Design review of an antibody Fv against an HTH cro/C1-type domain-containing protein

A tryptophan, flanked by a glycine and a serine in a short loop between helices, marks this site on the target, an HTH cro/C1-type domain-containing protein. Around it lies a surface rich in glutamine and charged residues.

Target sequence: MNANQVRQYRQIKGWSQQELAQRIEVARQTINLIENNRYNPTLLLCIKLAHALDTDLNSLFWQGNEHEQITE

Starting Fv: VH: QVQLQQSGPRLVRPSQTLSLTCAISGDSASLTSGLSSWIRQSPSRGLEWLGRTYWVNRWRNYYAVSVKSRITVNPDTSRNQFTLQLNSVTPEDTALYYCARVTVPPDTDRIEFYWGQGTLVTVSS VL: QSALTQPASVSGSPGQSITISCTGTSSDGERFGLISWYQQHPDKAPKVLLYDDSERASGVSSRFSGSKSGNTASLTISGLQAEDQADYHCSSDTSNNLYVFGGGTKLTVL

A model of the two together, with the target as the first chain:
Amino acid sequence: MNANQVRQYRQIKGWSQQELAQRIEVARQTINLIENNRYNPTLLLCIKLAHALDTDLNSLFWQGNEHEQITE
Amino acid sequence: QVQLQQSGPRLVRPSQTLSLTCAISGDSASLTSGLSSWIRQSPSRGLEWLGRTYWVNRWRNYYAVSVKSRITVNPDTSRNQFTLQLNSVTPEDTALYYCARVTVPPDTDRIEFYWGQGTLVTVSS
Amino acid sequence: QSALTQPASVSGSPGQSITISCTGTSSDGERFGLISWYQQHPDKAPKVLLYDDSERASGVSSRFSGSKSGNTASLTISGLQAEDQADYHCSSDTSNNLYVFGGGTKLTVL
Repeated sequence: MNANQVRQYRQIKGWSQQELAQRIEVARQTINLIENNRYNPTLLLCIKLAHALDTDLNSLFWQGNEHEQITE
Repeated sequence: QVQLQQSGPRLVRPSQTLSLTCAISGDSASLTSGLSSWIRQSPSRGLEWLGRTYWVNRWRNYYAVSVKSRITVNPDTSRNQFTLQLNSVTPEDTALYYCARVTVPPDTDRIEFYWGQGTLVTVSS
Repeated sequence: QSALTQPASVSGSPGQSITISCTGTSSDGERFGLISWYQQHPDKAPKVLLYDDSERASGVSSRFSGSKSGNTASLTISGLQAEDQADYHCSSDTSNNLYVFGGGTKLTVL
């Protein structure tokens, strides 16, 4: 199971799910599904999230998978 | 609840630096868990957002174009406070200055807004 | 550059409904986020009424409602009361990570 840090980074910016959704041009429900680990975003959507949240892909998606090992 | 307490001088001479401090207190009131801003208000310009700071792997700062060359917002995590520094002030910087915070508690979708009490700063000889 | 324009003043009688507009003008491809509305009584800090265009902040009466169509957001106050006499400000984040307030509207209750 993959976890991510989207909710945490969004909350730091003081944004609602609706505000983040508007900025990256998706439905609010899509943000909710991503934050609850029920939707795997495309690479393009992940990049949009990282830019909007002032962070990088590793901070948003890599650190949330602490129980998974990376296959070499 | 989060509380914001402002402090700083009420009179500053032209060309000097205006410095104000906003101290954060209350339950779960952490500088790194929200967005900290300075806003000022005058009869001629109404409410004017000056800038903000927040923590995402490093401190991020954004400033209004009108003051960008003169402003610094400095977080101080050890005292749980943040400061406004506005250099080279003129009488046009006379205003009521507010600090404000926006937070989203971890287990809710509710956005919480907090404002300091305001500090009237006069820039005059 | 980008601005939120409000009427300078509006007035109404007790019991009536009034609407305050907030119209965004963007420049250089900058976009506005969702609109917040603040109420400000004399000598007091602003108090948030609405955020996300229409969501009421905690403890705010249902007499306050908001909407947005195109580039214009609206704050509606129904059942106007004497204590509603105040200044009202709209505000928004912008896509360039800046923030902007409207010019403010003075509401007079006659």

All structures and changes in binding described here come from computational prediction, and none has been measured at the bench. Numbering is sequential along each chain rather than following an antibody scheme. Binder residues are always marked heavy or light, and all others belong to the target. Each candidate is made from the baseline, the best design so far, and compared with it.

The first candidate combines heavy Y54V with light L34Y. Heavy Y54, in CDR-H2, rests against target I12, K13 and D54 and hydrogen bonds to K13 and D54. Light L34, in CDR-L1, lies along Q18, E19 and Q22. The pair ranks worse, and no reliable pose emerges. Valine cannot make the tyrosine's hydrogen bonds, and the new ring may crowd the target helix, but either edit could be responsible.

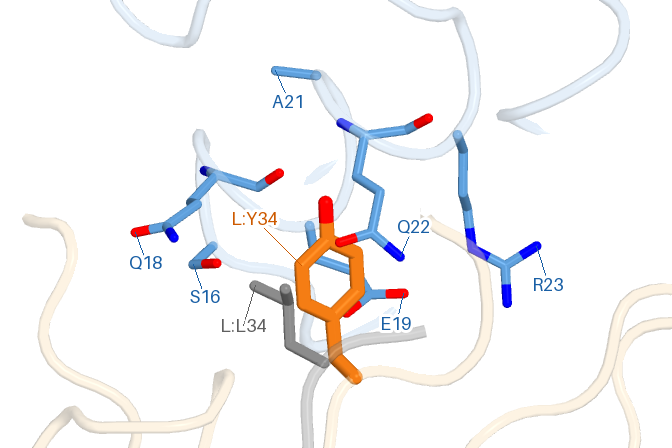
Light L34Y is overlaid on the baseline pose near target Q18, E19 and Q22, with the old side chain gray, the new one orange and target residues blue. Throughout, dashed lines are the polar contacts of just the one model drawn; a bond that most other predictions lack is treated as absent in the text.

Light R31L and light L34N both alter CDR-L1, where the arginine forms a salt bridge with target E25 and the leucine covers the adjacent helix. Together they are expected to reduce affinity. The modelled complex is uncertain, though losing a charge pair, a nonpolar contact or both would be a plausible cause.

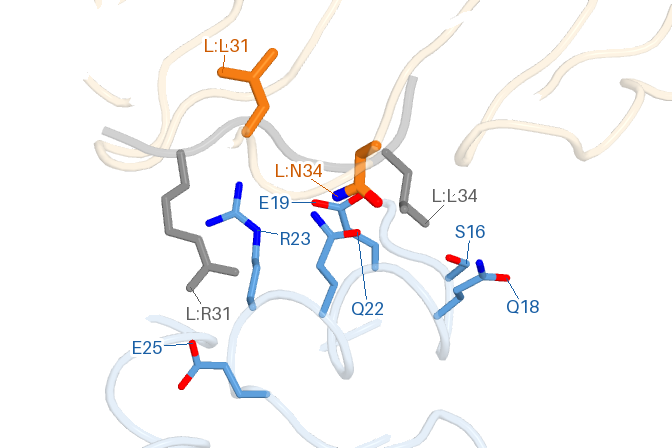
Light R31L and light L34N are overlaid on the baseline pose beside target Q18, E19, Q22 and E25.

Heavy Y54T comes paired with heavy D109F. The tyrosine bonds to target K13 and D54, while the aspartate, in CDR-H3, forms salt bridges with R7 and R28. This candidate is predicted to bind more weakly and cannot be placed with confidence. Threonine probably lacks the tyrosine's reach, and phenylalanine offers the arginines no countercharge, but their effects are not separated.

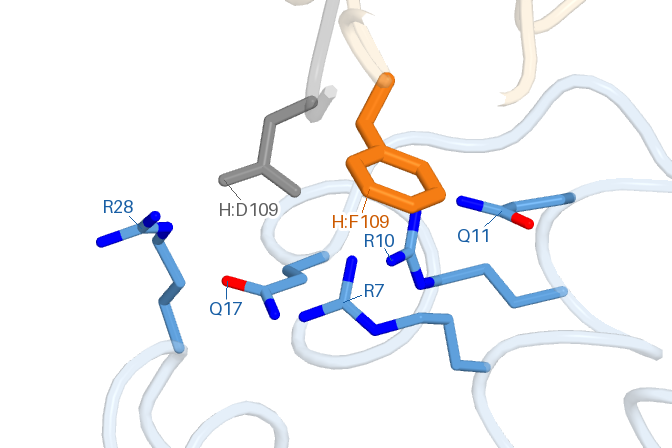
Heavy D109F is overlaid on the baseline pose among target R7, R10, Q11 and R28.

Another candidate joins heavy W55R to light R31N. The CDR-H2 tryptophan only grazes target I12, whereas the arginine pairs with E25. The result ranks worse, with no dependable geometry to inspect. The missing salt bridge may matter, or the tryptophan may help shape its own loop.

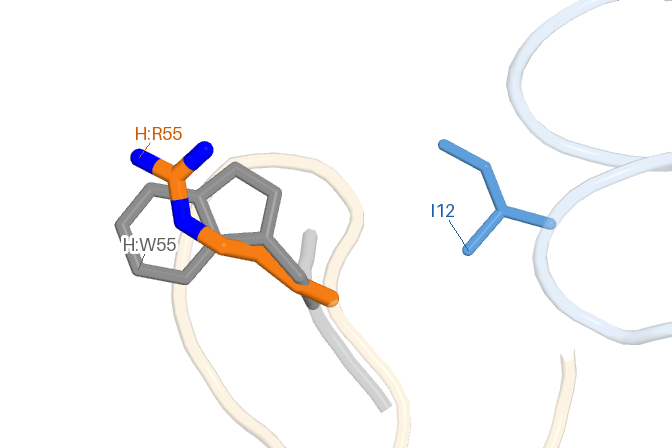
Heavy W55R is overlaid on the baseline pose next to target I12.

Heavy I111R and light D52F change residues that meet at target S16. The CDR-H3 isoleucine leans on it, and the CDR-L2 aspartate hydrogen bonds to it while sitting near the like charge of E19. Weaker binding is predicted, and the new contacts are unresolved. The space around this small serine may not accommodate one or both larger side chains.

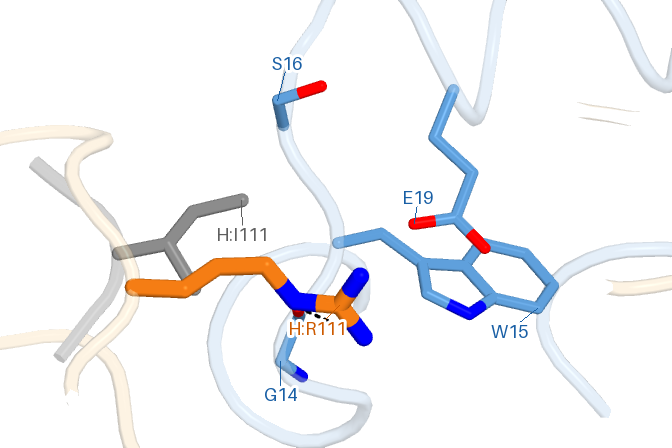
Heavy I111R is shown with target G14, W15, S16 and E19.

Heavy I111L, made alone, swaps the isoleucine against target S16 for its isomer. The edit is expected to reduce affinity. It yields no trustworthy pose, so contacts cannot explain why moving a methyl branch matters in this setting.

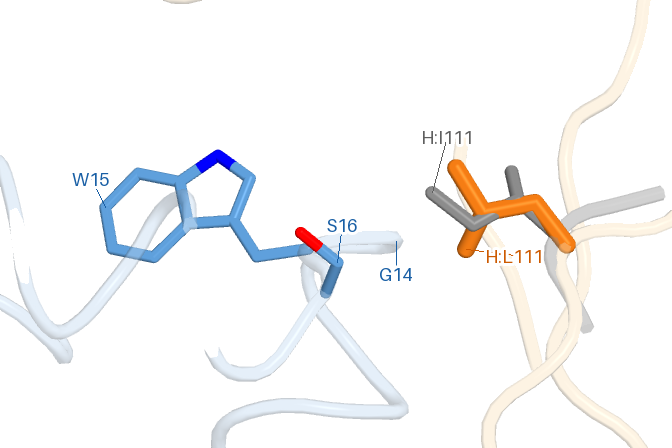
Heavy I111L is shown beside target G14, W15 and S16.

Light G33D adds a side chain in CDR-L1 where glycine only brushes target E19 and Q22. It ranks worse, leaving the starting design as the baseline. No clear pose results, but repulsion is a reasonable inference, since light D52 and light D93 already put negative charge near E19.

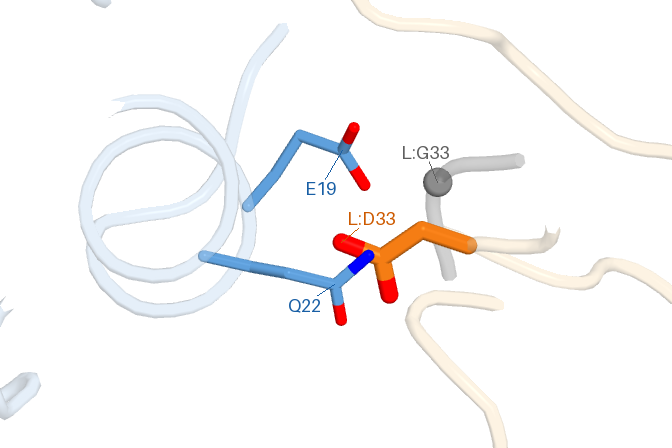
Light G33D is overlaid on the baseline pose by target E19 and Q22.

Light G33I replaces the same glycine, with its scant contact to target E19 and Q22. This candidate is predicted to bind far more tightly and becomes the baseline. The isoleucine nestles against E19, Q22 and R23, probably filling a gap over the carbon stems of these long polar side chains without adding charge. The heavy chain also adjusts: heavy G34 gains a backbone hydrogen bond with I12, and heavy V56 trades T55 for K13 and D54. Heavy Y54 loses touch with I12, and heavy N57 loses its bond to Y9.

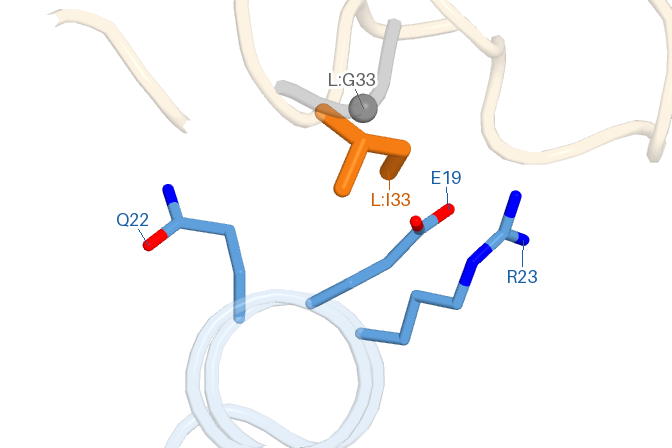
Light G33I is shown with target E19, Q22 and R23.

Heavy V104I lengthens a CDR-H3 valine that sits against target Q11 and G14. It ranks worse than the new baseline. The isoleucine keeps those partners and reaches W15, and backbone hydrogen bonds form elsewhere, while heavy D109 loses its bond to Q11. The contacts do not readily explain the outcome, and reaching the tryptophan brings no net benefit here.

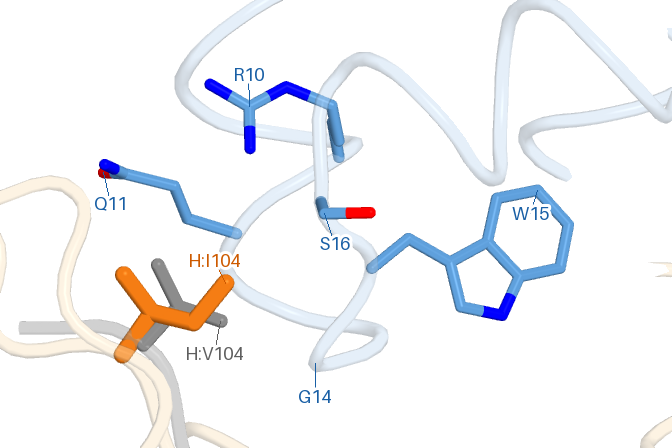
Heavy V104I is shown near target Q11, G14 and W15.

Heavy D109G removes a carboxylate that now forms salt bridges with target R7 and R10 and a hydrogen bond with Q11, close to the like charge of E35. The edit is expected to reduce affinity sharply. Glycine retains only a glancing contact with Q11, and heavy I111 comes away from S16. Pairing with the arginines apparently outweighs any repulsion from E35, and glycine may also loosen the loop.

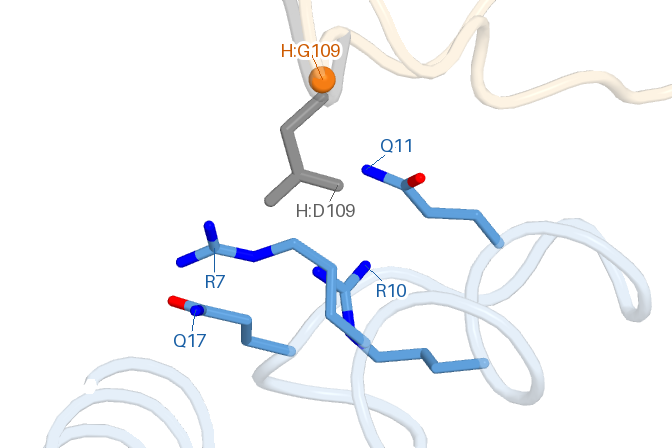
Heavy D109G is shown among target R7, R10, Q11 and Q17.

In CDR-H2, heavy N57Y replaces an asparagine that hydrogen bonds to target T55. Far weaker binding is predicted. With no reliable structure the reason is tentative, but a bulky ring may not fit where the short amide makes its bond.

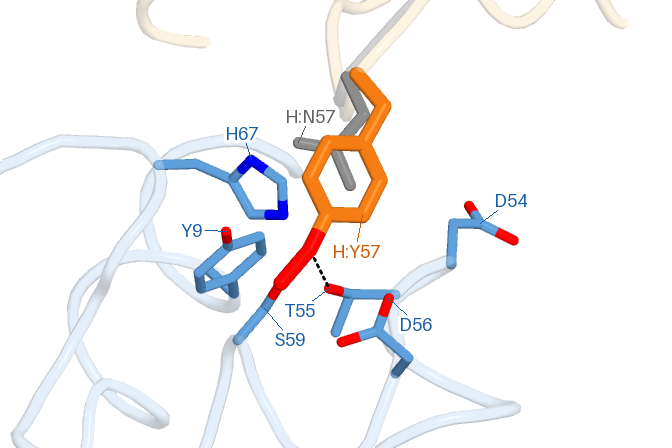
Heavy N57Y is shown near target Y9, D54, T55 and S59.

Heavy L35P changes a CDR-H1 leucine that lies against target K13. It ranks better and is carried forward alongside light G33I. Proline contacts both K13 and G14, suggesting that its compact ring suits the turn at the helix end. Across the interface, light D93 settles against E19 and the light T94 backbone bonds to R23. Heavy G34 and heavy D109 give up their hydrogen bonds to I12 and Q11 respectively, and heavy V56 leaves K13.

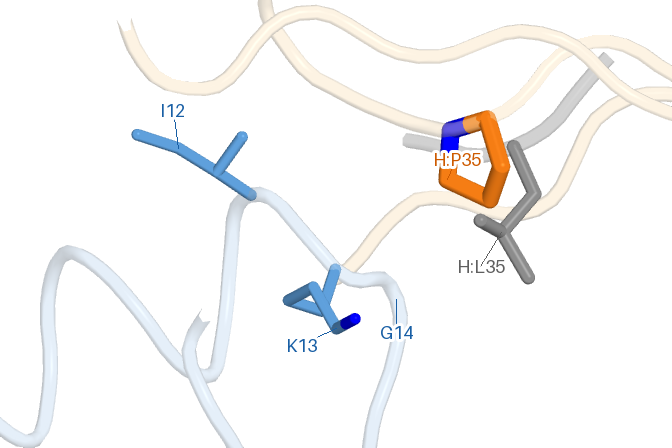
Heavy L35P is shown beside target I12, K13 and G14.

Heavy V104S puts a small polar residue in place of the valine touching target Q11 and G14. Predicted affinity is essentially unchanged, and the baseline keeps valine. Serine holds on to Q11 but not G14, the backbone bond to Q11 passes from heavy P106 to heavy T108, and light R31 loses a bond to the Q22 backbone. The position seems to tolerate a smaller side chain more readily than a larger one.

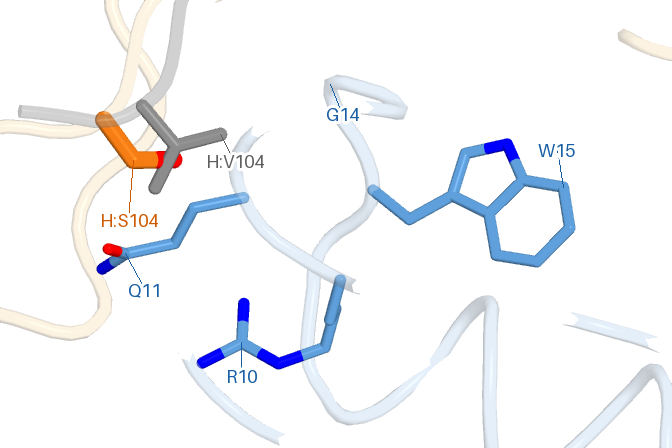
Heavy V104S is shown with target R10, Q11, G14 and W15.

Heavy P105D and heavy I111L arrive together in CDR-H3, where the proline's backbone hydrogen bonds to target Q11 and the isoleucine rests on S16. The pair is expected to enhance affinity, and both edits enter the baseline. Leucine maintains the S16 contact, and the new aspartate scarcely meets Q11. Heavy P106 loses its bond to Q11, while heavy D109 regains its own and again lies near E35. A rearranged loop may account for the gain. Heavy I111L ranks worse alone in the starting design, but the background has since changed, so neither edit can take sole credit.

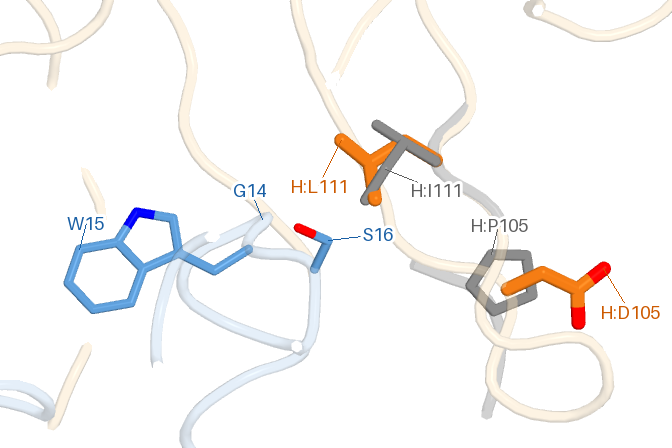
Heavy I111L and heavy P105D are shown with target G14, W15 and S16.

Light D52W replaces the aspartate that hydrogen bonds to target S16 and now also touches Q18. It ranks far worse and is not kept. Its placement is uncertain, but the large indole probably disrupts a close polar contact.

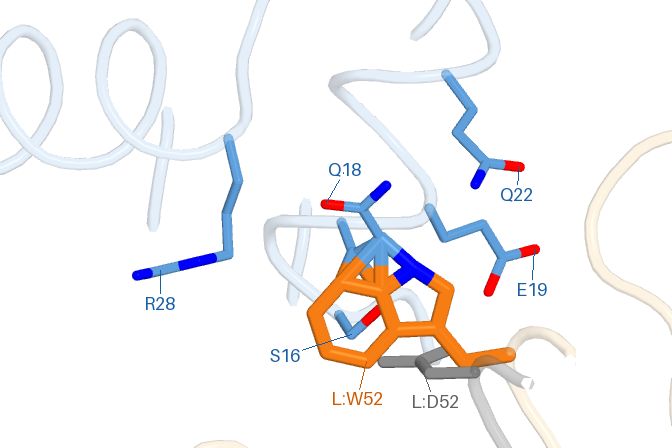
Light D52W is shown near target S16, Q18, E19 and Q22.

The best design overall carries light G33I, heavy L35P, heavy P105D and heavy I111L. It is predicted to bind far more tightly than the start, with a confidently modelled interface.

Its sequence: VH: QVQLQQSGPRLVRPSQTLSLTCAISGDSASLTSGPSSWIRQSPSRGLEWLGRTYWVNRWRNYYAVSVKSRITVNPDTSRNQFTLQLNSVTPEDTALYYCARVTVDPDTDRLEFYWGQGTLVTVSS VL: QSALTQPASVSGSPGQSITISCTGTSSDGERFILISWYQQHPDKAPKVLLYDDSERASGVSSRFSGSKSGNTASLTISGLQAEDQADYHCSSDTSNNLYVFGGGTKLTVL

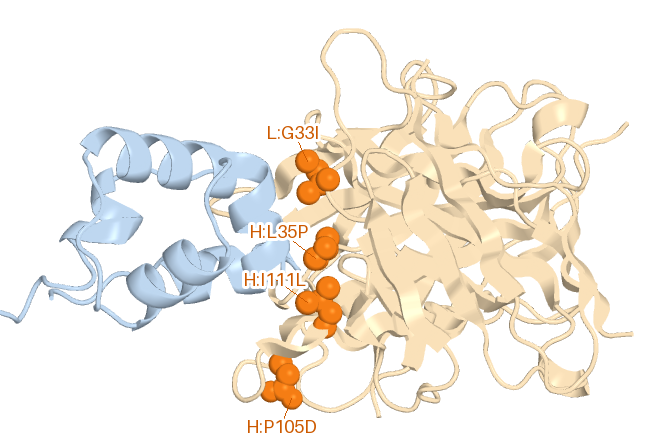
The whole final complex shows the target in pale blue and the binder in pale orange, with side chains that differ from the start as orange spheres.

Against this target, the predictions favor aliphatic side chains over the helix face formed by Q18, E19, Q22 and R23, most clearly isoleucine at light 33, next to leucine at light 34. They also favor a compact proline at heavy 35 against K13 and G14, and aspartate at heavy 109 by R10 and Q11. Short hydrogen bonding residues suit heavy 57 at T55 and light 52 at S16. Heavy Y54, light R31 and light L34 look worth retaining, although their evidence comes only from paired edits, and heavy D105 and heavy L111 are supported only together. The predictions disfavor an acid at light 33, removal of the acid at heavy 109, large aromatic rings at heavy 57 or light 52, and added bulk at heavy 104, even when it reaches the target's W15.